# A helical minibinder against a frataxin-like sheet

A tryptophan lies on a β-strand of our target, a frataxin-like domain protein from Neoehrlichia, and offers its broad ring to a partner. Across the same sheet we find small polar side chains, a leucine, a tyrosine and several charges. Our binder is a helical protein of 74 residues. Every structure you meet here is computed, and every gain, loss or tie is likewise an estimate, not a measurement.

Target: MVKSLSISQFQNLACESLNSLLFLIENADYNNVLECDSYEGLIKIASEKNEYVISKHDFSMQIWVSSPLSGSVRFSYDSDLKIWCNEAGCNLVEFIKKEMHLLFNIVI

Starting binder: SMSKEERLAYGFDKGFEIYQAYRRGNLNFKYKDGEIKDKESAIEALKEIADFLKDQPGFEAFVKLIEDLIKKLQ

Predicted structure:
Amino acid sequence: MVKSLSISQFQNLACESLNSLLFLIENADYNNVLECDSYEGLIKIASEKNEYVISKHDFSMQIWVSSPLSGSVRFSYDSDLKIWCNEAGCNLVEFIKKEMHLLFNIVI
Amino acid sequence: SMSKEERLAYGFDKGFEIYQAYRRGNLNFKYKDGEIKDKESAIEALKEIADFLKDQPGFEAFVKLIEDLIKKLQ
Repeated sequence: MVKSLSISQFQNLACESLNSLLFLIENADYNNVLECDSYEGLIKIASEKNEYVISKHDFSMQIWVSSPLSGSVRFSYDSDLKIWCNEAGCNLVEFIKKEMHLLFNIVI
Repeated sequence: SMSKEERLAYGFDKGFEIYQAYRRGNLNFKYKDGEIKDKESAIEALKEIADFLKDQPGFEAFVKLIEDLIKKLQ
């Protein structure tokens, strides 16, 4: 059973997840091919030709990934599994790992 | 008719699409009933998107990215 998140719980989980993703990407980018920027509730991951925007959106309580490969992909938190999931059943971290590998040959 | 959530998602998605097109050096794509073909049409679309999103909670950082892109295009 999926429990409702409060907006405060969502904000904390989303910010923690964005910070964790940024940390994973920065530490895996051994060749320094990416430029990563952090804003309140949004991270930007860029190369010369490609850019990701990953952001939290309070009105829907989702994390949105704007991907040059996949377009807009939206993740909701599953409280039972403790992961962010999209409609296809893919979790956020695995989605990012796959695309970082495909576009940048970065292994997370 | 589109809900507020659908309009916000559309605005965000189109803002990102224009942003990516700029980074790839290709501004030829459709927006609403028109086409973005040059810097002037891109700036107009981005200003409209930023104006729509700027008063919406949770879009502040994205609006800043759009405004920075507008400055680069000008």

Binder helix 1 runs from the target's F59 and W64 toward its E51, while helix 3 rests against the target's Y39, L42 and K44. Mutations always refer to the binder. Each variant is built on the best design so far, the current lead, and compared with it.

## Helix 1 across the sheet

Within the binder, F12I+F16A+R23E+G58E decreases predicted affinity. In the lead, F12 lies against the target's H57 and W64, F16 covers its V53 and neighbors, and R23 pairs with its E51, while G58 is a peripheral loop residue. Shrinking both rings and reversing that charge could all hurt, but the variant has no reliable placement to inspect.

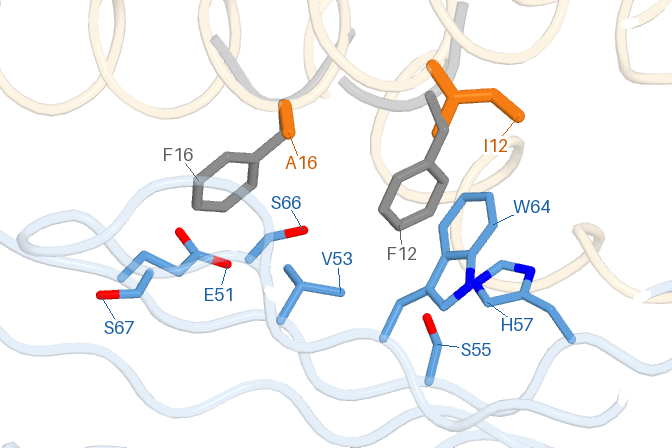
F16A and F12I, overlaid on the earlier pose near target V53, H57 and W64, with old side chains gray, new ones orange and target residues blue. Throughout, dashed lines are the polar contacts of just the one model drawn; the discussion ignores those that don't recur across predictions.

Here F12N alone lowers predicted binding and leaves the pose uncertain. A small polar amide probably cannot replace the ring's broad contact with target H57 and W64.

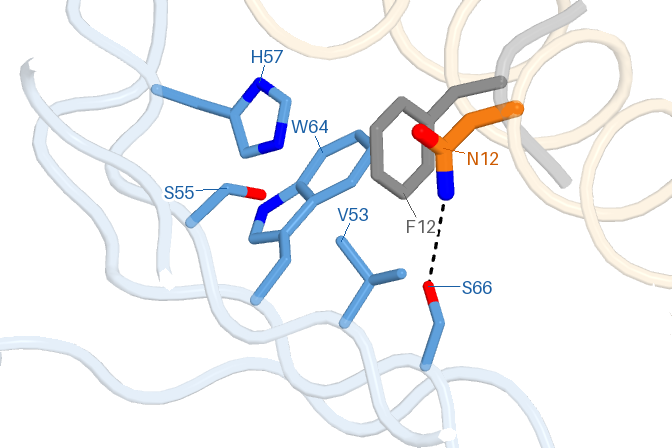
F12N beside target H57 and W64.

In the D13L+F16Y+Y19R+F59N variant, modelled recognition is poorer than in the current lead. D13 normally bonds to target S72 and R74, which leucine cannot do. The other mutations alter rings that touch target V53, E51 and H57, respectively. Without a dependable pose, we cannot divide the blame.

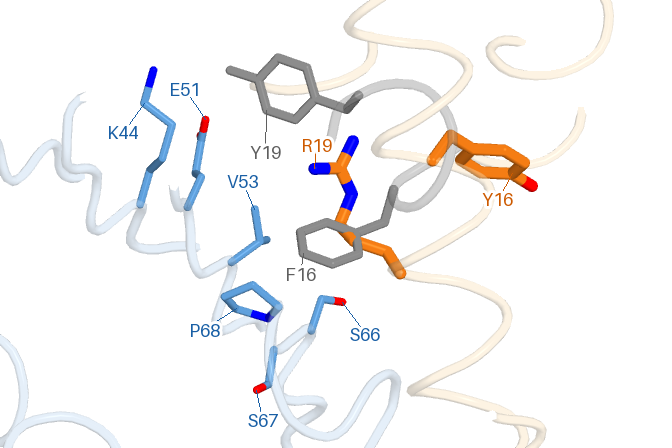
F16Y and Y19R, overlaid on the earlier pose near target K44, E51 and V53.

The E5M+F16H+Q20L+R24Y change decreases expected affinity, again with no settled placement. E5 rests on target F59, and F16 on the sheet, while Q20 and R24 hydrogen-bond to the target's E51 backbone and N50. Leucine cannot make Q20's bond, which is one possible cost.

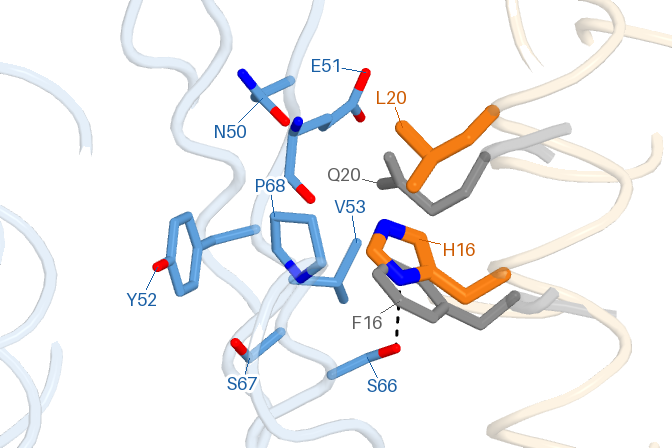
F16H and Q20L near target N50, E51 and V53.

Here F16L+Y19N+A61F keeps predicted binding about steady. L16 retains target V53 and S66 but gives up E51 and S67, and N19 hydrogen-bonds to E51 where tyrosine leaned on it. F61 touches target Y39 and L42 as alanine did, while binder L65 loses Y39. Gains and losses may cancel, and we keep the starting design.

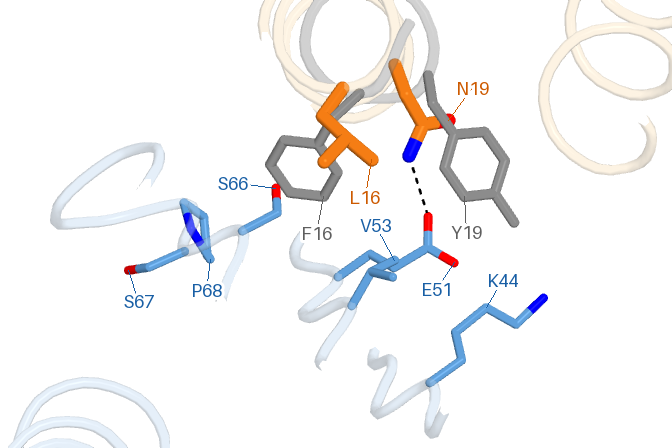
F16L and Y19N near target E51, V53 and S66.

With I18A+Y19N+F62E, computed recognition is poorer and the pose is unresolved. Y19N was just tolerated in other company. I18 has no lasting target contact and F62 only grazes target L42, so removing these hydrophobic groups may disturb the binder's own packing.

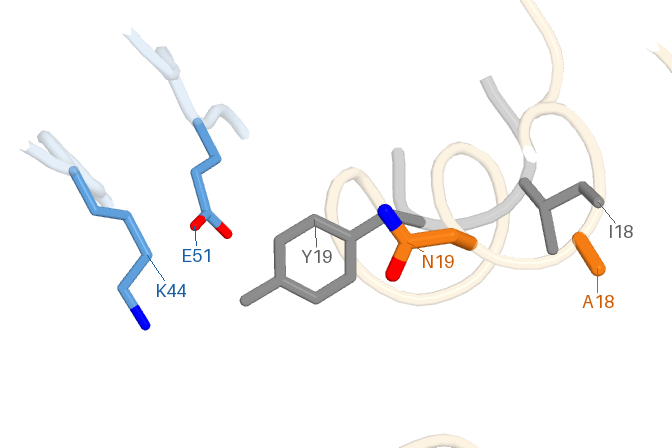
Y19N and I18A, overlaid on the earlier pose with target K44 and E51.

Within the binder, D13R decreases predicted affinity, and no clear pose emerges. The aspartate hydrogen-bonds to target S72 and forms a salt bridge with R74. Arginine would bring positive charge toward positive charge, a likely reason for the loss.

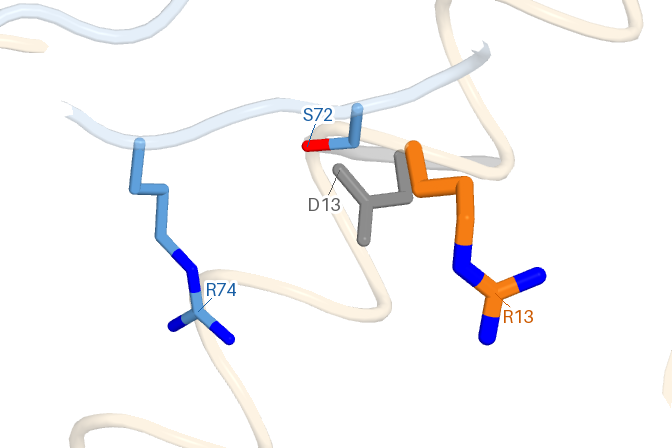
D13R near target S72 and R74.

## Helix 3 and the region around target K44

Here L69E raises predicted binding. The leucine on helix 3 has no persistent target contact, whereas glutamate forms a salt bridge with target K44. Binder R24 also gains a hydrogen bond to the target's K49 backbone. The new charge pair plausibly explains the gain, and this becomes the current lead.

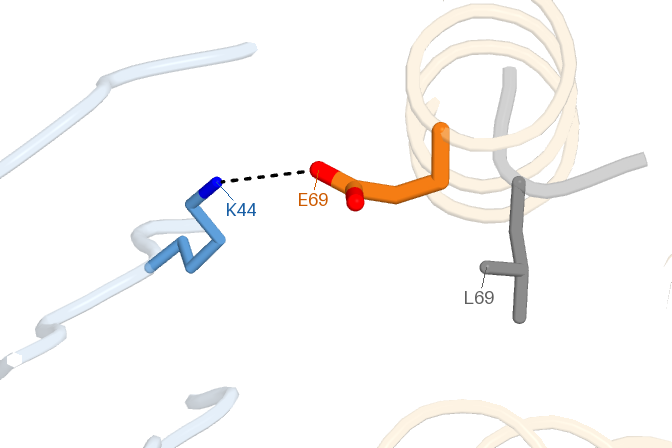
L69E beside target K44.

In the K14Q+Y19H+Q20E+N26D variant, modelled recognition is far poorer, with no trustworthy pose. K14 and N26 make no steady target contact, but the lead's Y19 now hydrogen-bonds to target K44 and E51, and Q20 to the E51 backbone. A glutamate at 20 would lose that hydrogen donor and face an acidic neighbor, though this mutation is not isolated.

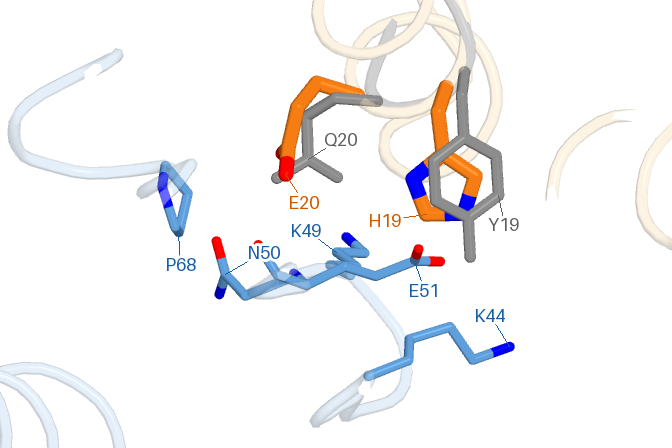
Y19H and Q20E, overlaid on the earlier pose near target K44, N50 and E51.

The D68G change decreases expected affinity. Aspartate only brushes target Y39, glycine loses even that, and binder R23 stops lying against target E51. Glycine's flexibility may loosen helix 3.

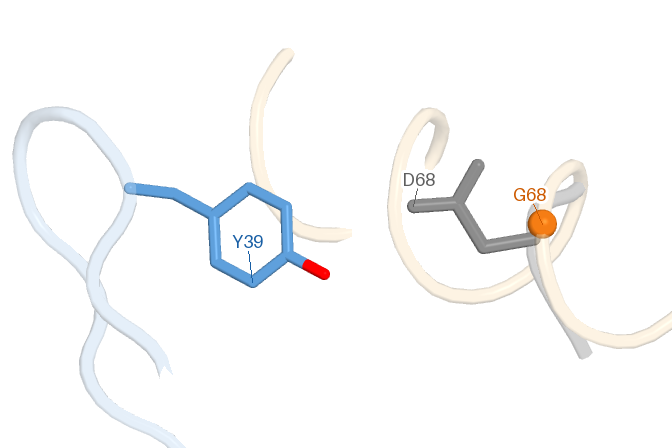
D68G near target Y39.

## Along helix 1 and its neighbors

Here G15A lowers predicted binding. Alanine usually suits a helix better than glycine, but neither holds a contact with the target, so the interface does not explain this result.

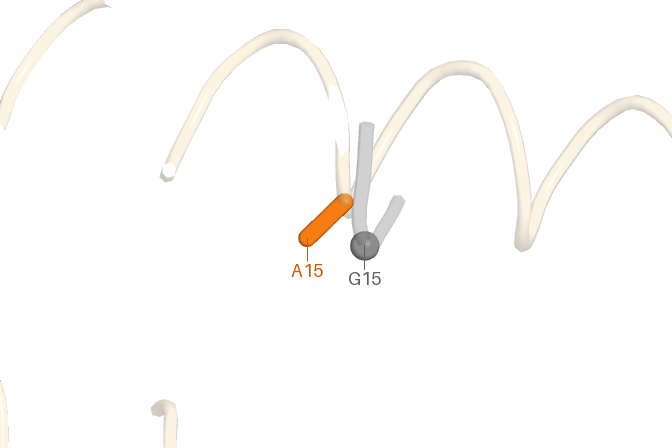
G15A, with no target residue close enough to draw.

With E5Y+A9M+F12W+Y19E, computed recognition is far poorer and the placement is uncertain. The lead's E5 touches target F59, and its A9 and F12 both meet W64. Larger side chains may crowd this patch, while E19 would replace tyrosine's hydrogen bond to target E51 with a like charge.

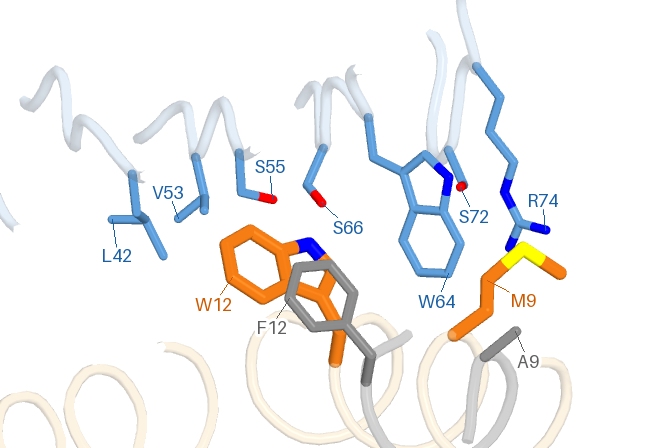
F12W and A9M, overlaid on the earlier pose near target V53, W64 and R74.

Within the binder, R7Q+Y19N+E44K greatly increases predicted affinity. N19 keeps a hydrogen bond to target E51, but loses the tyrosine's packing and its bond to target K44. Binder positions 7 and 44 stay out of steady contact. Nearby, binder Q20 gains a bond to the target's K49 backbone, and R23 settles against target E48 and K49. A closer fit to this loop may be the benefit, though no single mutation can claim it. All three go into the new lead.

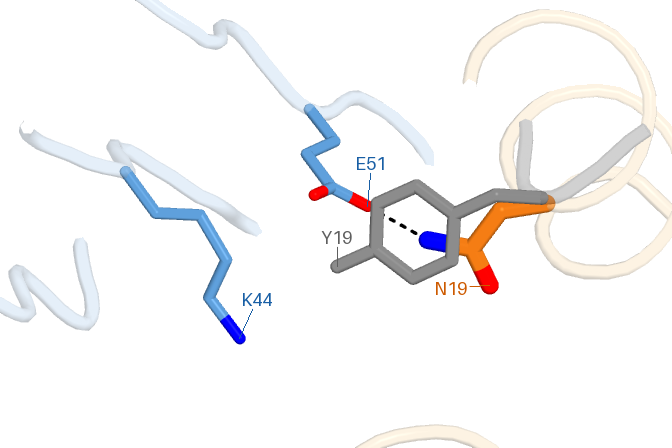
Y19N near target K44 and E51.

Here M2L+G11N+K14Q+F62Y raises predicted binding. Y62 rests on target L42 as phenylalanine did, and the other mutated positions make no lasting target contact. Binder F16 adds target Y52 and binder L65 adds L42, while N19 loses its bond to E51. The gain may come from slightly different seating, and we carry the whole set forward.

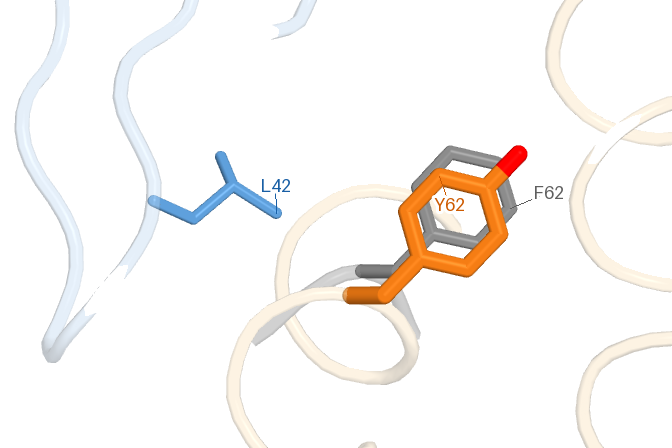
F62Y beside target L42.

In the F12E variant, modelled recognition is far poorer than in the current lead, and no reliable pose remains. Like asparagine earlier, glutamate removes the ring from target H57 and W64. It probably also pays for burying a charge.

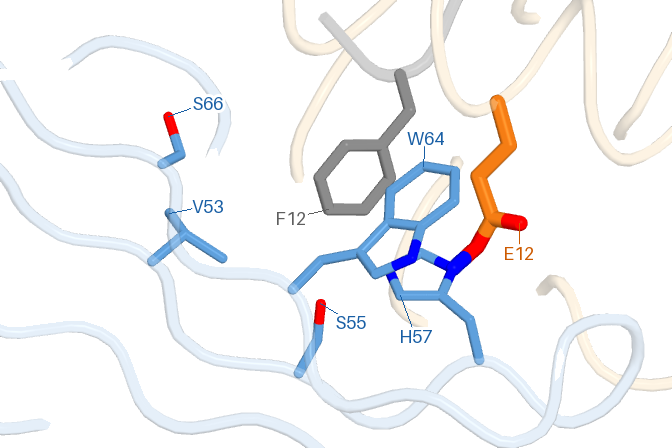
F12E near target H57 and W64.

## From target F59 to the loop before E51

The E5I+F16Y+N19H change leaves expected affinity about the same. I5 still touches target F59. Y16 keeps most of the phenylalanine's contacts, losing target Y52 but bonding to the E51 backbone. H19 packs against and hydrogen-bonds to E51, which N19 only skims, and binder D13 regains its bond to target S72. Extra hydrogen bonds need not pay, perhaps because they replace bonds to water. The lead stays.

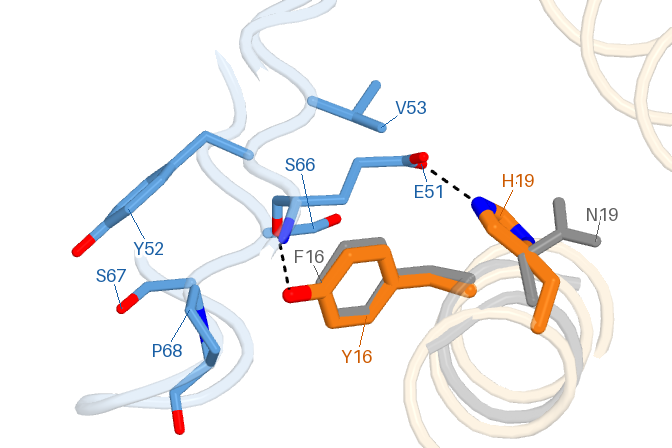
F16Y and N19H near target E51, Y52 and V53.

Here E5D+F16D+K64F sharply lowers predicted binding and leaves the pose in doubt. Binder E5 and K64 had rested on target F59 and Y39, respectively. The likeliest culprit is aspartate at 16, which removes a broad hydrophobic contact and puts negative charge near target E51, but the other mutations may contribute.

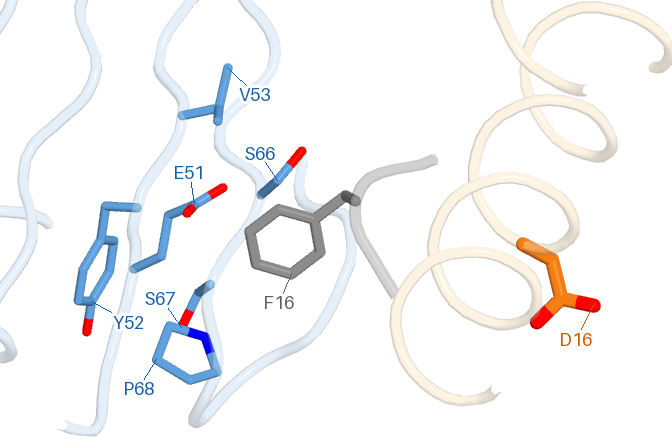
F16D, overlaid on the earlier pose near target E51, V53 and S66.

In the R24M variant, computed recognition is far poorer. Arginine lies along target K49 and hydrogen-bonds to its backbone and to N50, whereas methionine holds no steady contact. The binder shifts, its R23 leaves target E48 and N50, and its F59 leaves target H57. We can infer that R24 helps hold the whole helix in place.

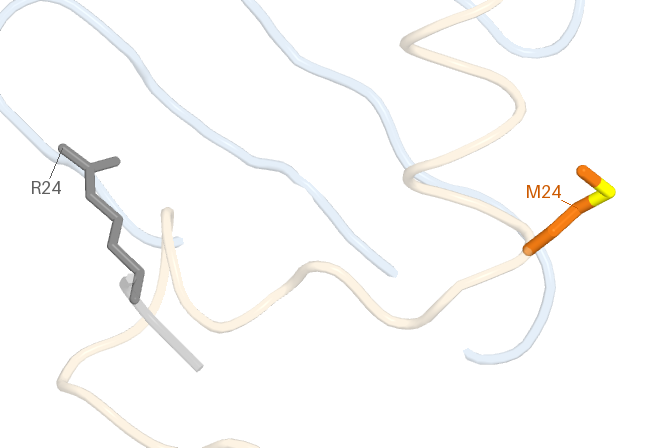
R24M, with the old binder overlaid on the new pose and no target residue close enough to draw.

## The whole interface

The best design combines L69E, R7Q+Y19N+E44K and M2L+G11N+K14Q+F62Y. It is predicted to bind far better than the start, with a confidently modelled interface.

Final binder: SLSKEEQLAYNFDQGFEINQAYRRGNLNFKYKDGEIKDKESAIKALKEIADFLKDQPGFEAYVKLIEDEIKKLQ

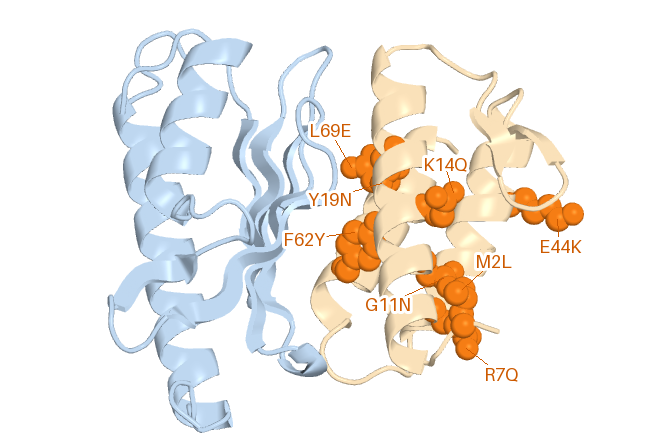
The final complex, with the target pale blue, the binder pale orange and side chains that differ from the start as orange spheres.

So what does this target want? The predictions favor phenylalanine at binder position 12 against target H57 and W64, with a small alanine beside it at 9. Position 16 suits a sizeable, largely hydrophobic side chain over target V53: phenylalanine serves, and leucine and tyrosine are each tolerated in one combination. On helix 3, binder A61, Y62 and L65 cover target L42.

Around that packing, the predictions favor acids at binder 13 and 69, facing target R74 and K44. They keep binder Q20, R23 and R24 to engage the target's stretch from S47 to E51, often through its backbone. Positions 5 and 19 appear more forgiving.

The changes to avoid, by these estimates, are asparagine or glutamate at 12, a positive charge at 13, loss of arginine's hydrogen bonds at 24, glycine at 68 and alanine at 15. Acids close to target E51 also look unfavorable at binder 16, 19, 20 and 23, although that evidence comes only from combined mutations.